Redesigning a nanobody against 1-pyrroline-5-carboxylate dehydrogenase

The target is 1-pyrroline-5-carboxylate dehydrogenase from a Betaproteobacteria bacterium: MLTGLLANPLYVRVRKNQFRVRSLESAKEATFDAQPPFTTARLLIGQFLAAESALKRAVKEMSKGGIFAVSPQVLIQPLEMLEGGLSEVEERALREVAMGAGASKVVVWVGRELTDAEVRDKLSGK

The starting nanobody, numbered sequentially: QVQLQESGGGLVQPGGSLRLSCAASGSIKDFFLMGWYRQPPGKQREWVATIFFNGRTEYADSVKGRFAISRDNAKNTVYLQMNDLKPEDTAVYYCNAVRRGKESWGQGTQVTVSS

Predicted structure:
Amino acid sequence: MLTGLLANPLYVRVRKNQFRVRSLESAKEATFDAQPPFTTARLLIGQFLAAESALKRAVKEMSKGGIFAVSPQVLIQPLEMLEGGLSEVEERALREVAMGAGASKVVVWVGRELTDAEVRDKLSGK
Amino acid sequence: QVQLQESGGGLVQPGGSLRLSCAASGSIKDFFLMGWYRQPPGKQREWVATIFFNGRTEYADSVKGRFAISRDNAKNTVYLQMNDLKPEDTAVYYCNAVRRGKESWGQGTQVTVSS
Repeated sequence: MLTGLLANPLYVRVRKNQFRVRSLESAKEATFDAQPPFTTARLLIGQFLAAESALKRAVKEMSKGGIFAVSPQVLIQPLEMLEGGLSEVEERALREVAMGAGASKVVVWVGRELTDAEVRDKLSGK
Repeated sequence: QVQLQESGGGLVQPGGSLRLSCAASGSIKDFFLMGWYRQPPGKQREWVATIFFNGRTEYADSVKGRFAISRDNAKNTVYLQMNDLKPEDTAVYYCNAVRRGKESWGQGTQVTVSS
């Protein structure tokens, strides 16, 4: 049985107005600053379309060099604005942004930063 | 794909009010958000207001206290009540929605605030 039939797994860490994207297949990692900015005073993902646009660009850039585009599987992790925990709107905003950037599967993670193996485990349904 | 149609724009004097409507072609119950953007003459489109699936609202600072966004799921419609209108509110107003990561836009309605 093929464990973790993962296609183009990406680890996306979110800070104010920024995505840090790591491709688990290539081990490449880059930081993408959003223009226009997406963080508002109350929400890390406050300007939804700005965030979606920035992550789309990041996913496209991290997929360069591939022969065939494959919809990414995304673990997305907010690293800031977590005072009082992650609200229902905030969690869904992260999920929706990743889906809008083309993800076929999204896991939202709050906690310590993860190793590549841990990201793969969580995307596999663990 | 859901289609969105704005209505309610027009010419109004400073200090006046307008109510914009955005009717969706289908159910809006499972939408993540609906919202309003505006494009002033010669400027880039800017965010105005958002209403989320759970009823939470957010507003741009320039409209807080003057504009109110609301939704009516039975009519599949989102409203923007605009009070105390100012010349700088003059713009084409666009409704948008996000459902399952996919965005939809209306074609816009003109609001002009002038003496």

The structures and binding effects here may be plausible, but all are computed rather than measured.

Q: The nanobody's CDR1 Leu33 rests on target Phe48, and its CDR3 Asn96 grazes target Leu49. What does Leu33His/Asn96Val do?

A: The mutant ranks far worse, with no reliable binding mode. Polar histidine may suit Phe48 poorly, but either substitution could be responsible.

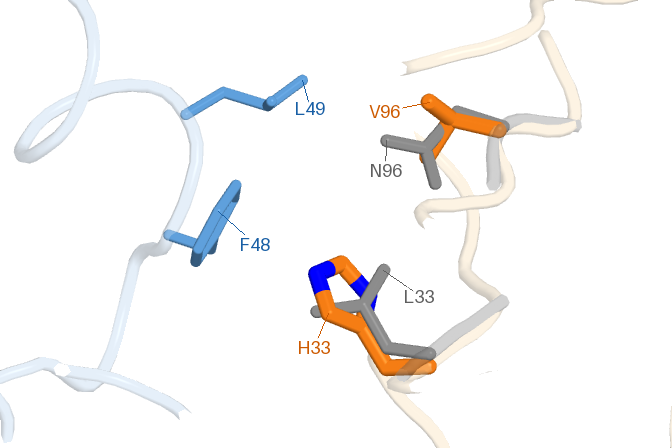
Leu33His/Asn96Val near Phe48 and Leu49, with old side chains gray, new ones orange and target residues blue. Dashes in these pictures mark polar contacts in a single prediction; the description keeps to bonds found in a majority of the models.

Q: Val98 in CDR3 also leans on target Phe48. How does Val98Leu fare?

A: It is predicted to impair binding greatly. No convincing complex forms, perhaps because the longer side chain lacks room.

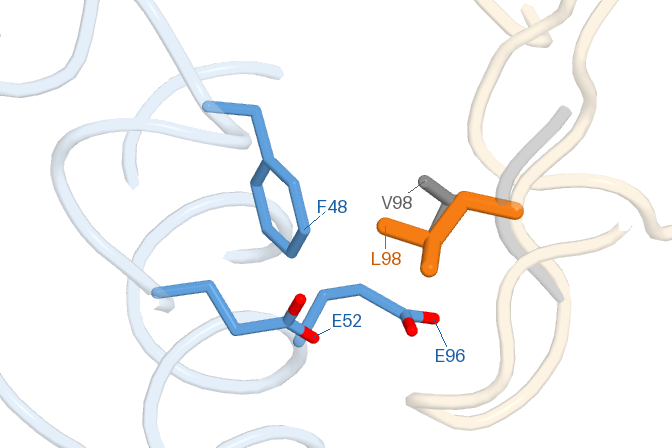
Val98Leu with target Phe48, Glu52 and Glu96.

Q: The backbone of CDR3 Gly101 hydrogen-bonds to target Glu96. What about Gly101Leu?

A: This ranks far worse, and its placement is uncertain. The loop may need glycine's small size or backbone freedom.

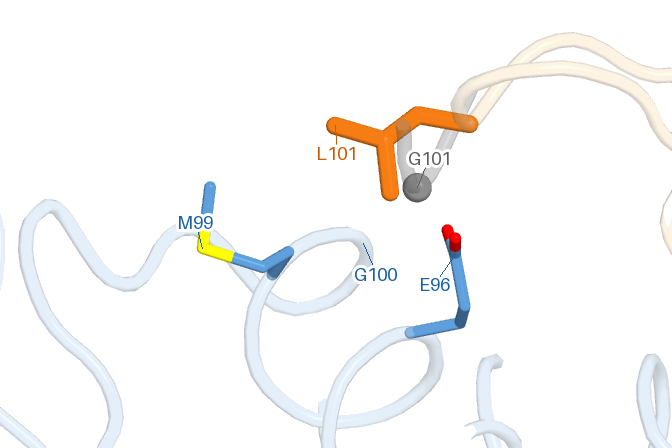
Gly101Leu with target Glu96, Met99 and Gly100.

Q: Neighboring Arg100 also bonds to target Glu96 through its backbone. What follows from Arg100Asn?

A: Predicted binding improves, making this the working design. The backbone bond survives, so arginine's charge seems dispensable. Elsewhere, nanobody Glu58 gains a salt bridge to target Arg42, which may help.

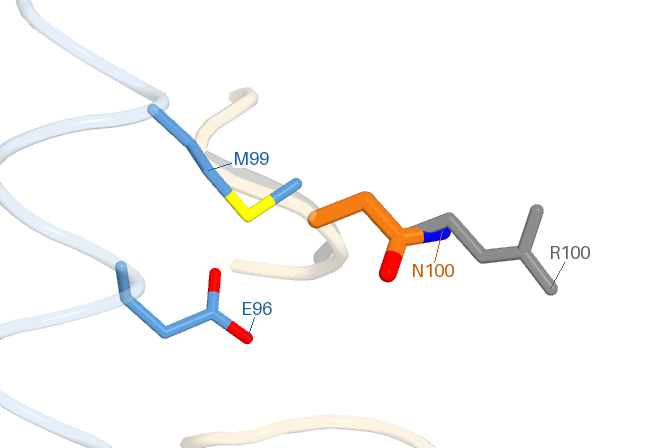
Arg100Asn with target Glu96 and Met99.

Q: CDR3 Glu103 lies against target Leu49, close to target Glu52. How does Glu103Thr compare?

A: It ranks better and is carried forward. Threonine only brushes target Phe48 and Glu52, so the gain probably comes from removing repulsion between negative charges.

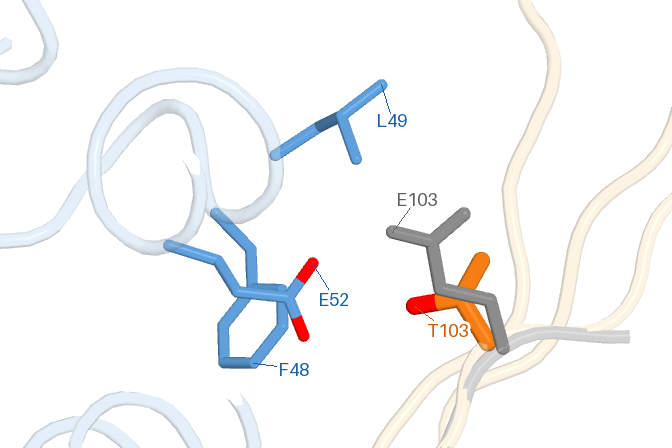
Glu103Thr with target Phe48, Leu49 and Glu52.

Q: Phe53 in CDR2 covers target Glu88, Val89 and Arg92. What happens with Phe53Tyr?

A: The ranking holds about level, and the substitution is not kept. The ring still meets Val89 and Arg92, while nanobody Glu58 trades its salt bridge for a hydrogen bond to target Thr40, possibly an even exchange.

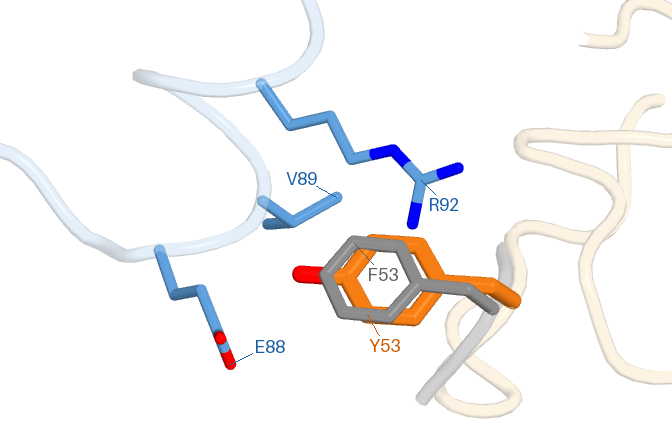
Phe53Tyr with target Glu88, Val89 and Arg92.

Q: CDR1 Phe32 sits among target Phe48, Arg92, Ala93 and Glu96, and nanobody Gly101 bonds to that same glutamate. What of Phe32Glu/Gly101Phe?

A: The pair ranks far worse, without a dependable docking position. Putting an acid near Glu96 and replacing the glycine with a bulky ring could each be responsible.

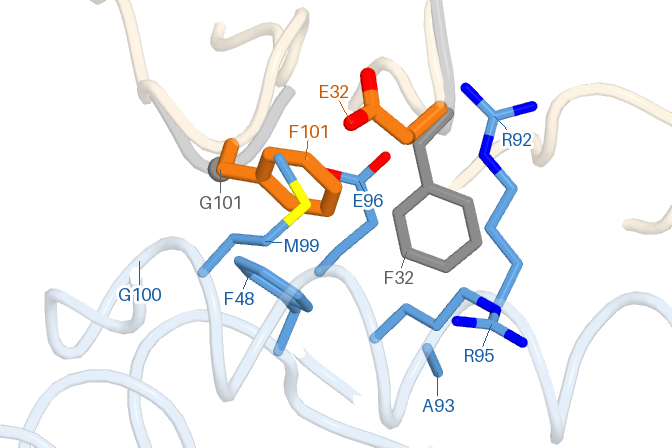
Phe32Glu/Gly101Phe laid onto the earlier design's pose, with target Phe48, Arg92, Ala93 and Glu96.

Q: CDR2 Glu58 touches target Leu43 and pairs with target Arg42. With the ring over target Val89 also changed, how does Phe53Tyr/Glu58Asp do?

A: Predicted binding hardly moves, so the working design stands. Tyr53 packs as it did alone. The shorter Asp58 hydrogen-bonds to target Thr40, and nanobody Thr57 gains a backbone bond to Arg42, perhaps offsetting the lost salt bridge.

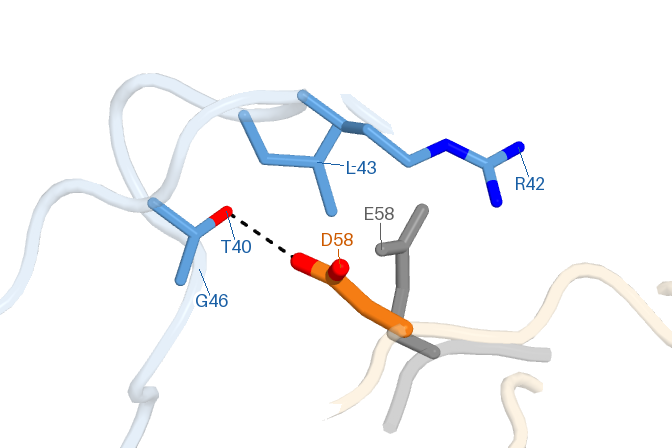
Glu58Asp with target Thr40, Arg42, Leu43 and Gly46.

Q: What if Phe53Leu replaces that ring on target Glu88, Val89 and Arg92?

A: Modelled binding is greatly impaired. Leucine scarcely reaches Arg92, and nanobody Asp30 loses its backbone bond to that residue. Hydrophobicity alone seems insufficient here.

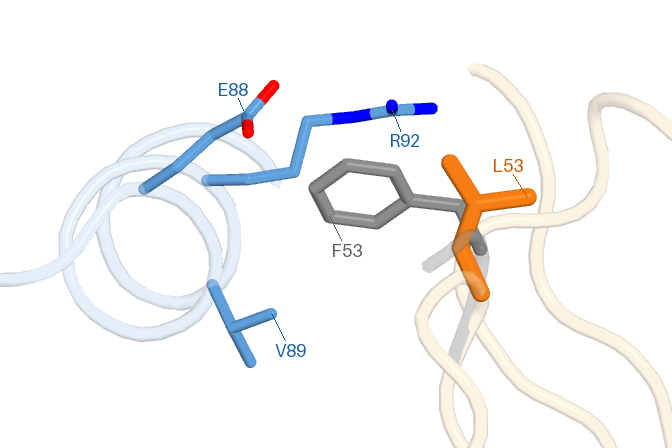
Phe53Leu with target Glu88, Val89 and Arg92.

Q: Phe52 in CDR2 spans target Leu43 and Val89. Where does Phe52Ile land?

A: It ranks far worse. Isoleucine keeps only Val89, while nanobody Arg56 leaves Leu43 and Glu58 loses its salt bridge. The ring may support this whole stretch of CDR2.

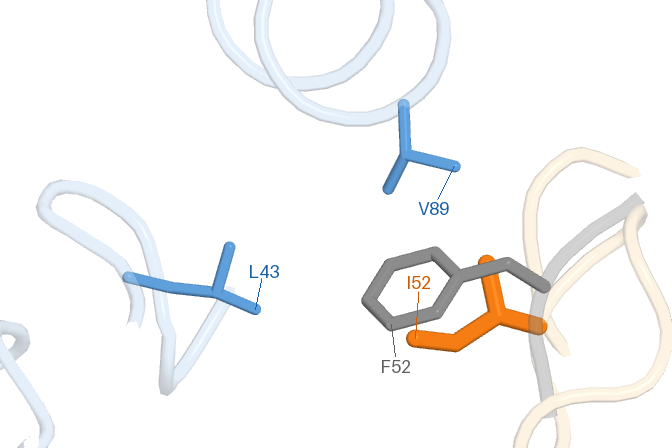
Phe52Ile with target Leu43 and Val89.

Q: And Phe52Trp, between the same target residues?

A: This too is predicted to impair binding greatly. Tryptophan keeps both partners and adds target Gly46 and Ala93, so the contacts don't explain the drop. The site may fit phenylalanine closely.

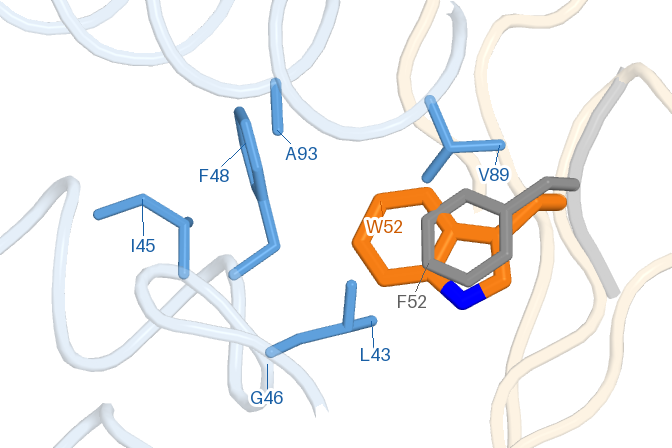
Phe52Trp with target Leu43, Gly46, Val89 and Ala93.

Q: Back over target Glu88, Val89 and Arg92, what does Phe53Ser do?

A: It ranks worse, though less severely than leucine. Serine barely meets Arg92, and nanobody Glu58 gains a hydrogen bond to target Thr40. Lost packing may matter, but size alone cannot explain the order.

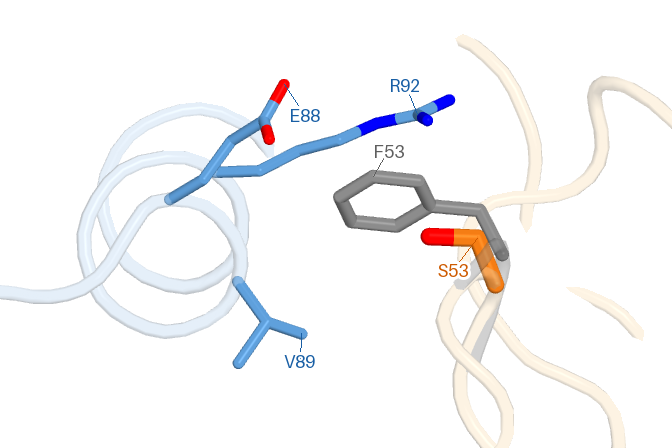
Phe53Ser with target Glu88, Val89 and Arg92.

Q: Nanobody Glu58 contacts target Leu43 and forms a salt bridge with target Arg42. How does Glu58Gln perform?

A: Predicted binding is impaired. Neutral glutamine loses the bridge and only skims target Leu43 and Gly46, suggesting that an acid suits this spot.

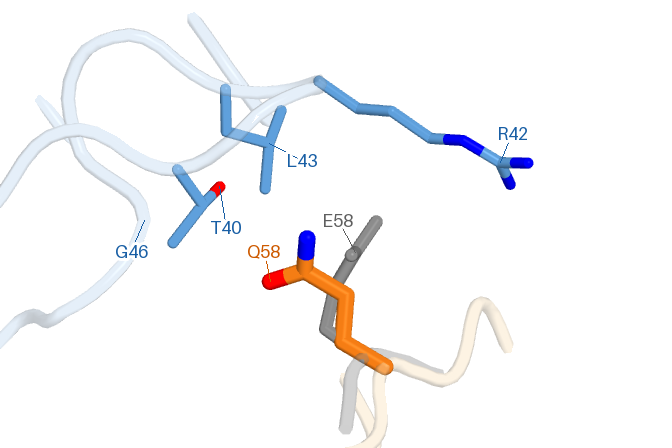
Glu58Gln with target Thr40, Arg42, Leu43 and Gly46.

Q: In CDR3, Arg99 lightly touches target Glu96, and Thr103 brushes target Phe48 and Glu52. What comes of Arg99Val/Thr103Asp?

A: The mutant ranks far worse. Val99 stays peripheral, while Asp103 meets target Leu49 and restores a negative charge beside Glu52. Repulsion is a likely cause, though losing arginine near this acidic surface may contribute.

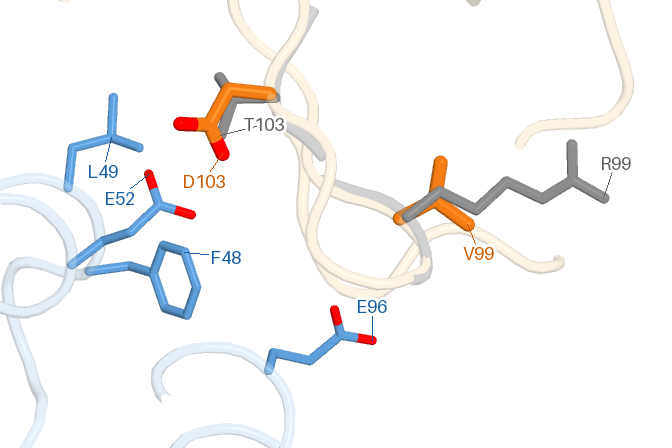
Arg99Val/Thr103Asp with target Phe48, Leu49, Glu52 and Glu96.

Q: Nanobody Phe32 and Leu33 share target Phe48, with Phe32 also reaching target Arg92, Ala93 and Glu96. What about Phe32Gly/Leu33Ile?

A: It is predicted to impair binding. Gly32 retains just a faint contact with Arg92. Ile33 keeps Phe48 and, like nanobody Val98, now reaches Glu96, which may only partly compensate for the missing ring.

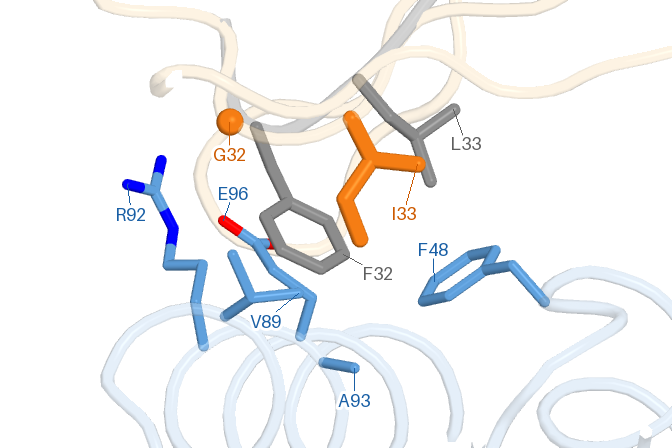
Phe32Gly/Leu33Ile with target Phe48, Arg92, Ala93 and Glu96.

Q: CDR2 Arg56 rests on target Leu43 near target Arg42, the partner of nanobody Glu58. How does Arg56Leu/Glu58Asp fare?

A: It ranks better and becomes the working design. Leu56 nestles against target Arg42, Leu43 and Val89, and Asp58 hydrogen-bonds to target Thr40. Nanobody Asn54 now meets Val89, and Thr57's backbone bonds to Arg42. Exchanging a repelling positive charge for hydrophobic packing plausibly helps, but Leu56 is never tested alone.

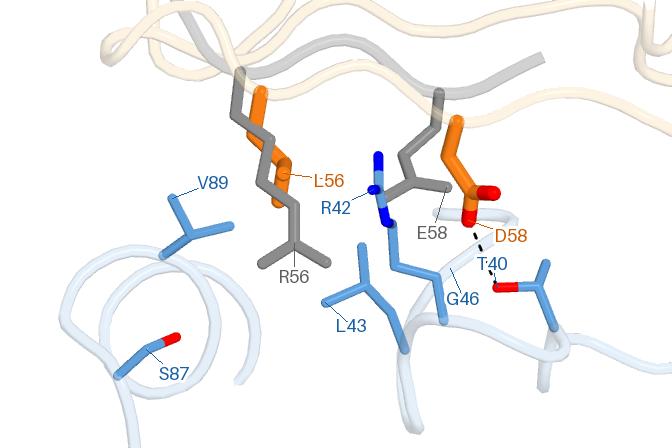
Arg56Leu/Glu58Asp with target Thr40, Arg42, Leu43 and Val89.

Q: CDR2 Thr57 holds target Arg42 through its backbone. What does Thr57Glu do?

A: The ranking is essentially unchanged, and threonine stays. Glutamate keeps the backbone bond without adding a salt bridge, so the side chain may matter little.

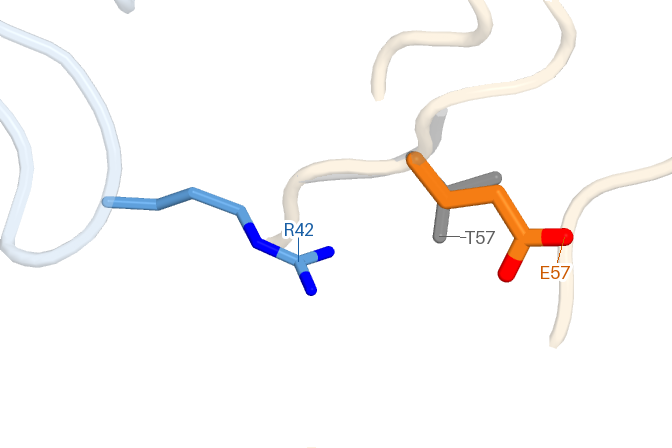
Thr57Glu with target Arg42.

Q: Nanobody Phe53 still covers target Glu88, Val89 and Arg92. What is the effect of Phe53Asn?

A: It ranks about the same and is not adopted. Asparagine barely contacts Val89 and Arg92, nanobody Phe32 picks up Val89, and Leu56 leaves target Arg42. The contacts don't clearly explain this tolerance, though the remodelled CDR2 may depend less on the ring.

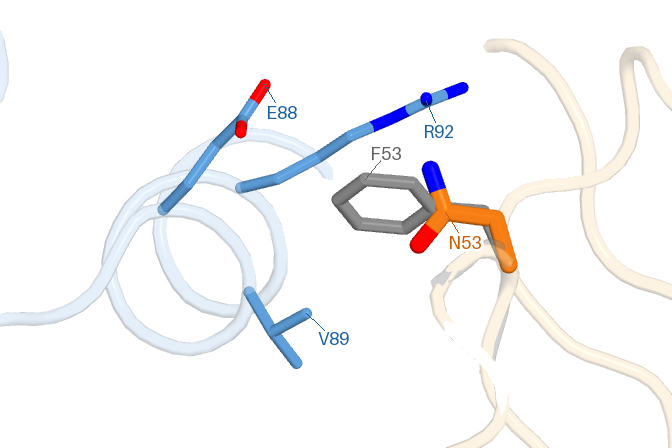
Phe53Asn with target Glu88, Val89 and Arg92.

The best design carries Arg56Leu/Glu58Asp/Arg100Asn/Glu103Thr and ranks far better than the start, with a confidently predicted interface. Its sequence is: QVQLQESGGGLVQPGGSLRLSCAASGSIKDFFLMGWYRQPPGKQREWVATIFFNGLTDYADSVKGRFAISRDNAKNTVYLQMNDLKPEDTAVYYCNAVRNGKTSWGQGTQVTVSS

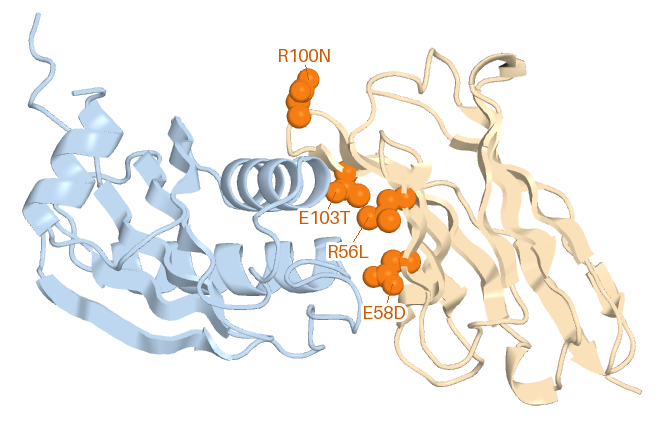
The final complex, with the target pale blue, the nanobody pale orange and side chains that differ from the start as orange spheres.

The predictions favor hydrophobic cover for the target's helices. Nanobody Phe32, Leu33 and Val98 surround target Phe48, while Tyr37, Thr103 and Trp105 meet target Leu49. Nanobody Phe52 spans target Leu43 and Val89, and both smaller and larger replacements rank far worse. An aromatic ring is a safe choice at nanobody position 53, although asparagine is tolerated in the best design.

Beside the target's Thr40 and Arg42 loop, the models prefer nanobody Leu56 together with Asp58, plus a backbone bond from position 57. Target Glu96 takes backbone bonds from nanobody positions 100 and 101, where asparagine and glycine are favored. The predictions argue against adding bulk at nanobody positions 98 and 101, neutralizing the acid at 58, or placing a negative charge at 103 beside target Glu52.